A glutamine on one of the target's helices sat at the heart of this site, with acidic side chains to one side of it and isoleucines to the other. The target was the Cas6 C-terminal domain-containing protein of Megamonas funiformis, and the binder was a nanobody of 113 residues. None of these binders was ever made or assayed, so the structures and binding effects are all predictions.

The target sequence: MPRKIIEFIYTLTPMIIKAENGYWKNCMSQEEFEQRFIINLTKKINNFKGDINDKDEINIEKFYSTIEFLNKTPVPMKYKNIKLLGDKVRLAVLDDEKSQEMAYLSLGVGLGEMNSRGAGFVNYRWL

The starting nanobody: QVQLVESGGGLVQPGRSLRLSCAASGYILRLFIMAWYRQAPGKQRELVASITSSGSTKYADSVKGRFTISRDNGKNTVYLQMNSLKPEDTAVYYCNVYYSDYWGQGTQVTVSS

Predicted structure:
Amino acid sequence: MPRKIIEFIYTLTPMIIKAENGYWKNCMSQEEFEQRFIINLTKKINNFKGDINDKDEINIEKFYSTIEFLNKTPVPMKYKNIKLLGDKVRLAVLDDEKSQEMAYLSLGVGLGEMNSRGAGFVNYRWL
Amino acid sequence: QVQLVESGGGLVQPGRSLRLSCAASGYILRLFIMAWYRQAPGKQRELVASITSSGSTKYADSVKGRFTISRDNGKNTVYLQMNSLKPEDTAVYYCNVYYSDYWGQGTQVTVSS
């Protein structure tokens, strides 16, 4: 039986990338946003691997072919006295071994920031 | 592991030029936005220039027209050409994968008579 391959991951709760002036489109290009998102995920995965003494760290790389924004307007998430603005996304995951590892581990660490407050939890669809 | 190594700094007189290089190892730069930052003594680290994967560039106002960021993806290297140097450009210059904690150790640039 072939190994199951993650085709998509998608957010269940809004993904937050904090921006200086509120919502990322006000101050970032999508290329900058995607780079922030990929670096954030890579760091969280490597922190997790360090916590379990897994020395096989991953490098930053683009693990998906497309990002689809499922929200037409910013998605609010309340935090203390402020409203953080996030996104609902669907990522088409690449099928190489490193991309699959990143996608698999993202199920545990979450996408974007504020995961401990419930942001950026994901589910998947396999082939 | 990503390692970034800056070089090309030094002591120069005002009005002269320097070219900084940032070589990466264990990582391919062509897919990501790269940046140069600088930090003068007693000041916060500030963005000097950035370059996207497609070659689009942005500059701090204080360096526009004098500095040029470029990249050579075949050599996995990013450059900062610094012309018409001023004493105010004196700082340690750092290469960075933009938005990340991946930094080089820096190269000192001193502009003084």

Numbering runs sequentially along each chain, without an antibody scheme. That glutamine, the target's Gln35, made backbone hydrogen bonds with the binder's Ile33 and Tyr98. The binder's Ser53 hydrogen-bonded to Glu31, while its Lys58 and Asp101 formed salt bridges with Glu32 and Lys43.

## Round 1: I33L

We began with I33L in CDR1, where the binder's isoleucine packed against the target's Glu31, Glu32 and Gln35. With this edit, the predicted association seemed to deteriorate. The variant could not be placed confidently on the target. Leucine is the same size but branches farther from the backbone, so shape probably mattered here.

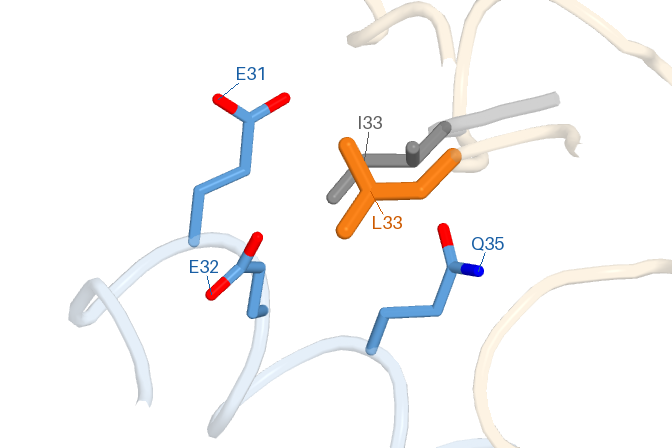
I33L beside Glu31, Glu32 and Gln35, with the old side chain gray, the new one orange and the target's residues blue. Only one of the repeated predictions is pictured each time, with dashes for its possible hydrogen bonds; the discussion ignores those that don't recur across predictions.

## Round 2: I33L/V97T

The same edit came paired with V97T in CDR3, whose valine only grazed the target's Gln35, Ile39 and Ile60. When I33L/V97T was introduced into the starting design, modelled binding was weakened. Again no reliable pose emerged. Since I33L had done this alone, we learned little about threonine.

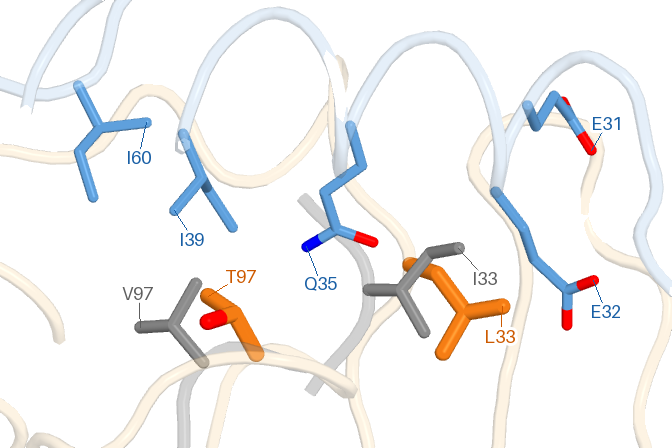
I33L/V97T with the target's Glu31, Glu32, Gln35, Ile39 and Ile60.

## Round 3: S100I

In CDR3, S100I replaced a serine that rested on the target's Ile39. Of the two, the starting design and this variant, the better predicted binder was the starting design. The variant's placement was uncertain. Isoleucine against isoleucine sounds attractive, but a bulky branched group may not have fitted the space or the loop's shape.

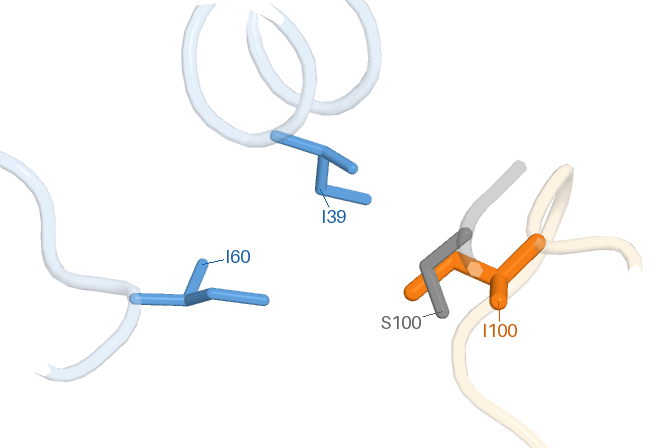
S100I near the target's Ile39 and Ile60.

## Round 4: Y99F

Next door, Y99F removed the hydroxyl from a binder ring lying against the target's Glu32 and Arg36. Predicted affinity increased greatly, and this became the best design so far. Phenylalanine kept the same partners, presumably lying along the carbon stretches of those charged side chains. The contacts did not explain so large a gain.

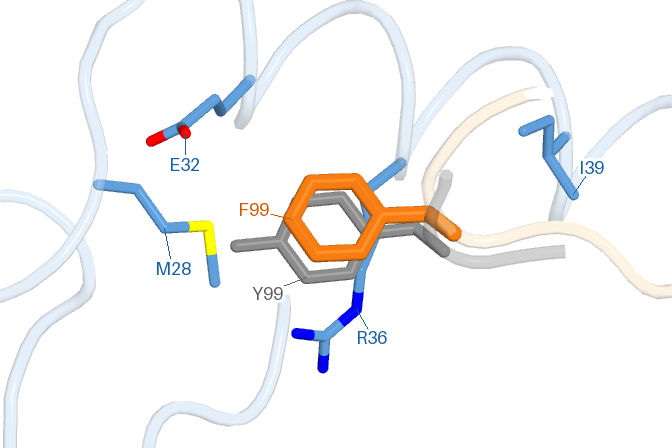
Y99F among the target's Met28, Glu32, Arg36 and Ile39.

## Round 5: Y27D/Y98L

Y27D/Y98L replaced two binder tyrosines: Tyr27 in CDR1 touched the target's Ile60, and Tyr98 in CDR3 now leaned on Glu32 besides making its backbone bond with Gln35. Under these edits, computed affinity went up, and both were carried forward. Asp27 made no lasting contact, while Leu98 kept the backbone bond. Elsewhere, the binder's Val2 reached Asn59 and its Phe32 reached Lys62. Losing the rings may have let the binder settle against that target loop, though neither edit could be credited alone.

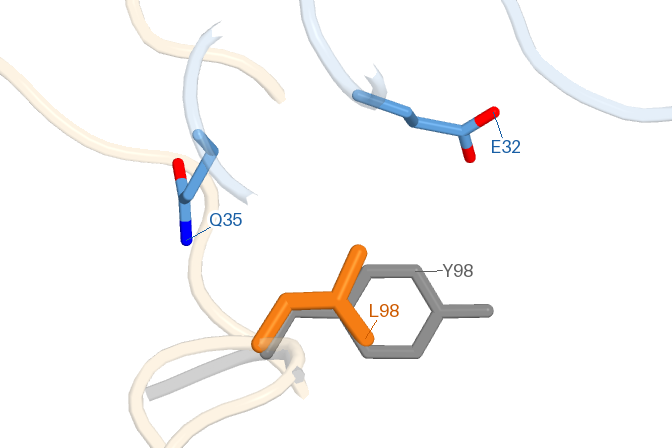
The Y98L edit beside the target's Glu32 and Gln35.

## Round 6: I33E/T52I

I33E/T52I changed the binder's Ile33, seated on Glu31, Glu32 and Gln35, and Thr52 in CDR2, which touched Glu31. With this pair, the modelled association seemed to deteriorate sharply, and no trustworthy pose remained. Trading a well-fitted hydrophobic group for a carboxylate among glutamates was a plausible cause, but T52I could also have contributed.

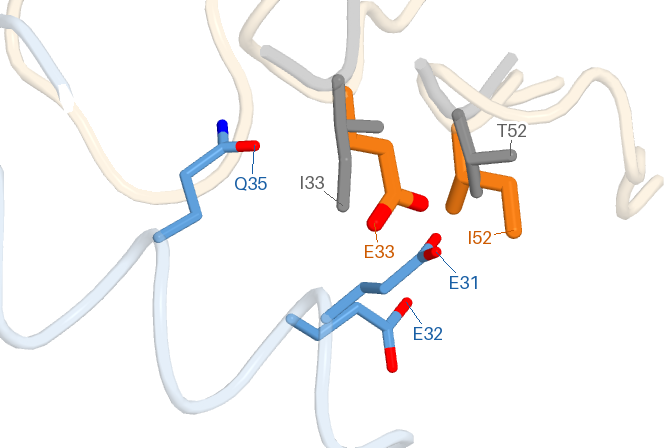
I33E/T52I facing the target's Glu31, Glu32 and Gln35.

## Round 7: F99Y

F99Y restored the hydroxyl to the binder's ring on Glu32 and Arg36. When it was introduced into the best design so far, predicted binding was left essentially unchanged, and Phe99 stayed. Tyrosine kept both partners and added Gln35, while the binder's Tyr102 gained a hydrogen bond to the backbone of Ile60. The earlier advantage of phenylalanine thus seemed to depend on context, perhaps on the residues since changed at 27 and 98.

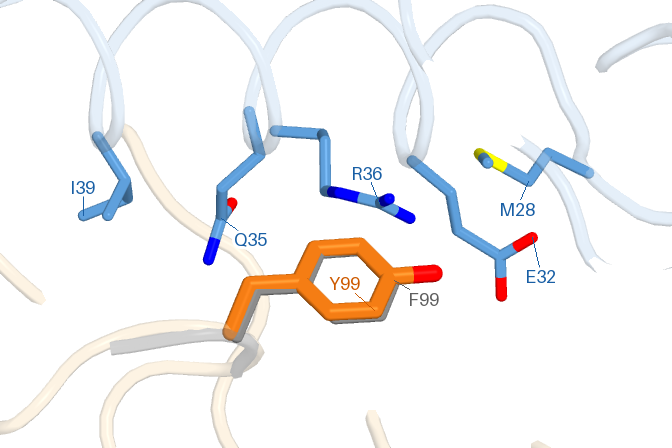
F99Y among the target's Met28, Glu32, Gln35, Arg36 and Ile39.

## Round 8: F99N

F99N exchanged that same ring on Glu32 and Arg36 for a small amide. Of the two, the best design so far was the better predicted binder by a wide margin. The variant found no convincing position on the target. Asparagine probably could not cover the surface that either large ring had covered.

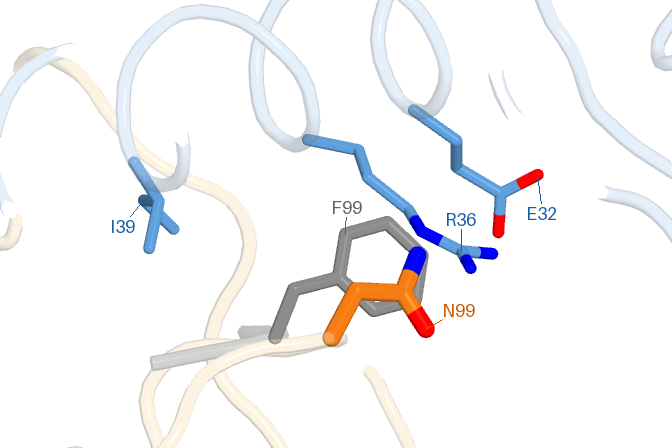
F99N near the target's Glu32, Arg36 and Ile39.

## Round 9: F32Y

In CDR1, F32Y added a hydroxyl to a binder ring nestled among the target's Gln35, Ile38, Ile60, Glu61 and Lys62. Computed affinity decreased steeply. Tyrosine hydrogen-bonded to the backbone of Ile60 and Glu61, but kept its packing only with Gln35 and Ile60. The binder's Val2 also left Asn59, and its Ile28 left Ile60. Accommodating the hydroxyl apparently cost more in packing than the new bonds repaid.

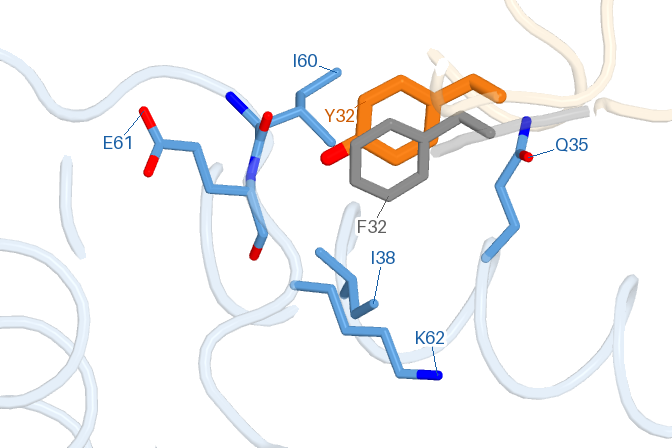
F32Y among the target's Gln35, Ile38, Ile60, Glu61 and Lys62.

## Round 10: L98E

L98E placed an acid at a CDR3 position whose only steady contact was the backbone bond with the target's Gln35. Under this edit, predicted affinity went down. The bond survived, and the binder's Phe99 even gained contact with Gln35, so the contacts did not account for the loss. An unpaired charge not far from the target's Glu32 may have been unfavorable.

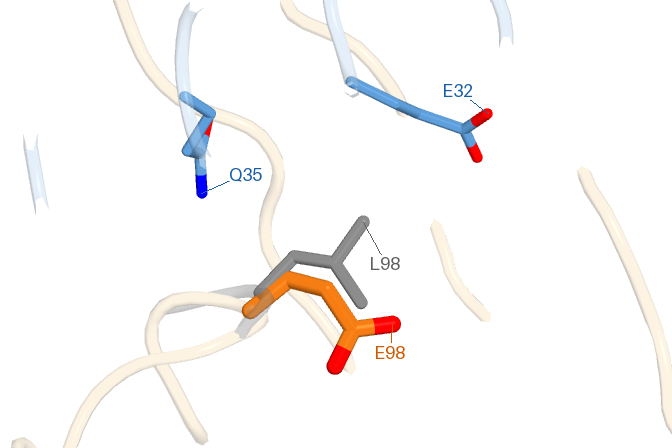
L98E beside the target's Glu32 and Gln35.

## Round 11: K58Y/Y102V

K58Y/Y102V replaced the CDR2 lysine paired with the target's Glu32 and the CDR3 tyrosine lying on its Ile60. With these edits, the computed association seemed to deteriorate severely. The complex could no longer be modelled with confidence. A salt bridge and a broad ring had been removed together, so their shares of the loss could not be separated.

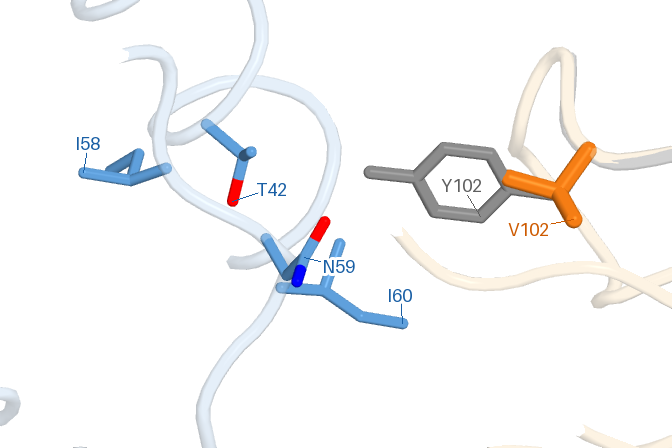
Y102V, with the variant laid onto the earlier design's pose, near the target's Thr42, Ile58, Asn59 and Ile60.

## Round 12: F99H

F99H put a smaller, polar ring where the binder's phenylalanine met Glu32 and Arg36. When it was introduced, predicted binding was greatly weakened. Histidine kept both contacts and hydrogen-bonded to Glu32, but the binder's Lys58 lost its salt bridge to that same glutamate. Histidine may have competed for the carboxylate while offering less nonpolar surface than phenylalanine or tyrosine.

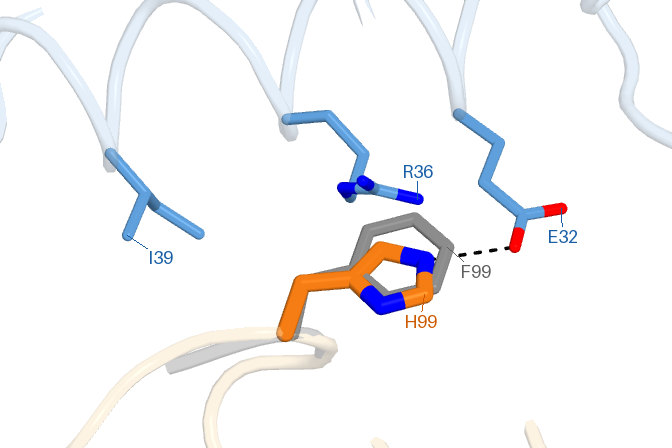
F99H with the target's Glu32, Arg36 and Ile39.

## Round 13: Y102K

Y102K swapped the binder's ring on Ile60 for a long, positively charged side chain. Of the two, the best design so far and this variant, neither was predicted to bind better, and Tyr102 stayed. Lysine formed a salt bridge with the target's Glu57, while the packing on Ile60 disappeared, as did that of the binder's Ser100 on Ile39. The gain and losses probably offset each other.

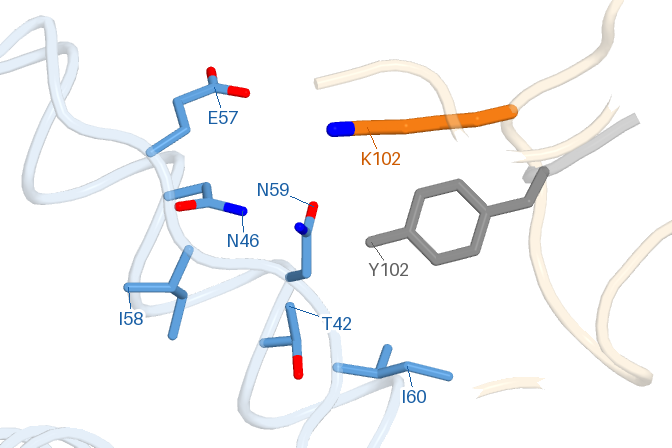
Y102K near the target's Thr42, Asn46, Glu57, Ile58, Asn59 and Ile60.

## Round 14: I33W/D101N

I33W/D101N enlarged the binder residue on Glu31, Glu32 and Gln35, and neutralized the CDR3 aspartate paired with the target's Lys43. Predicted affinity decreased sharply, and the variant had no dependable pose. Tryptophan may have crowded a spot where even leucine had fared poorly, and asparagine could not form a salt bridge. Either could have been responsible.

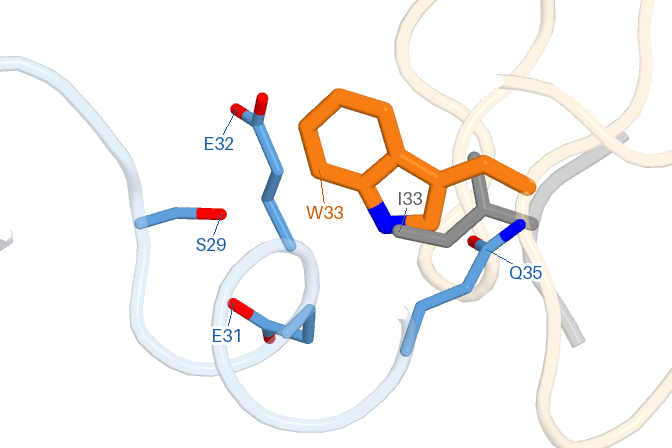
The I33W edit beside the target's Ser29, Glu31, Glu32 and Gln35.

## Round 15: T52E

In CDR2, T52E put a glutamate where the binder's threonine touched the target's Glu31. Under this edit, computed affinity went up, giving a new best design so far. Glu52 still packed on Glu31 and reached Ser29 with a hydrogen bond. The binder's Phe99 also gained contact with Gln35, and its Tyr102 bonded to the backbone of Ile60. These gains apparently outweighed the repulsion expected from nearby Glu31 and Glu32.

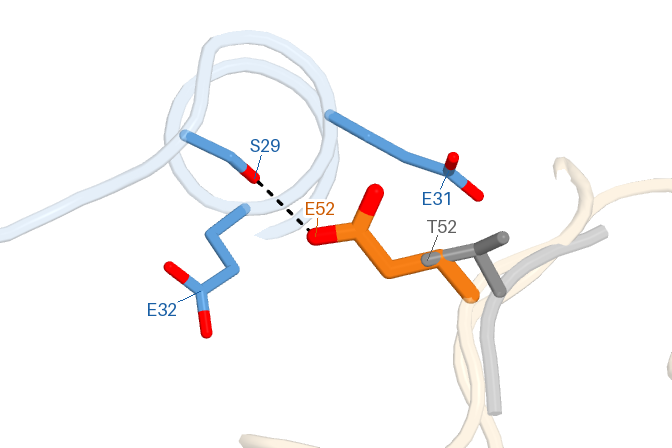
T52E with the target's Ser29, Glu31 and Glu32.

## Round 16: D101E

D101E lengthened the binder's acid paired with the target's Lys43. With this edit, the predicted association seemed to hold, and Asp101 was retained. Glutamate made the same salt bridge, suggesting that the flexible lysine could accommodate either length.

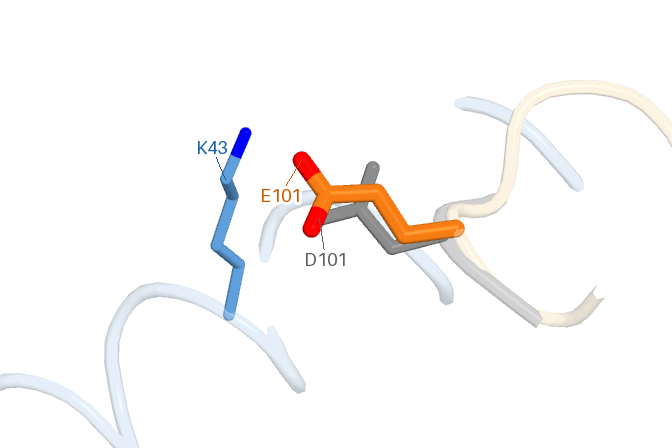
D101E opposite the target's Lys43.

## What the predictions favored

The best design overall came from round 15, carried Y27D/T52E/Y98L/Y99F, and was predicted to bind far better than the start, with a confidently modelled interface.

Its sequence: QVQLVESGGGLVQPGRSLRLSCAASGDILRLFIMAWYRQAPGKQRELVASIESSGSTKYADSVKGRFTISRDNGKNTVYLQMNSLKPEDTAVYYCNVLFSDYWGQGTQVTVSS

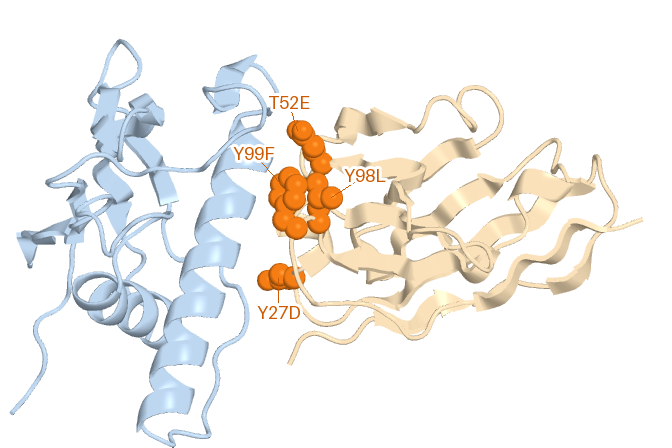
The whole final complex, with the target pale blue, the binder pale orange and the side chains that differ from the start as orange spheres.

The predictions favored a close fit around the target's Gln35. On the binder, that meant phenylalanine at 32, reaching Ile38 and the Ile60 to Lys62 loop, isoleucine at 33, and a large aromatic ring at 99 against Glu32 and Arg36. Phenylalanine was the safer choice at 99, although tyrosine matched it in a later background. Leucine was preferred to glutamate at 98, and serine to isoleucine at 100.

Around that core, the favored design offered Glu52 to the target's Ser29, Ser53 to Glu31, Lys58 to Glu32 and an acid at 101 to Lys43, though neither salt bridge was removed by an edit at its own position alone. Position 102 accepted either tyrosine on Ile60 or lysine reaching Glu57.

The predictions argued against a hydroxyl on the ring at 32, reshaping the side chain at 33, and smaller polar residues at 99. New hydrogen bonds were favored where the existing contacts survived, as at 52, and disfavored where they came at the expense of packing or a salt bridge.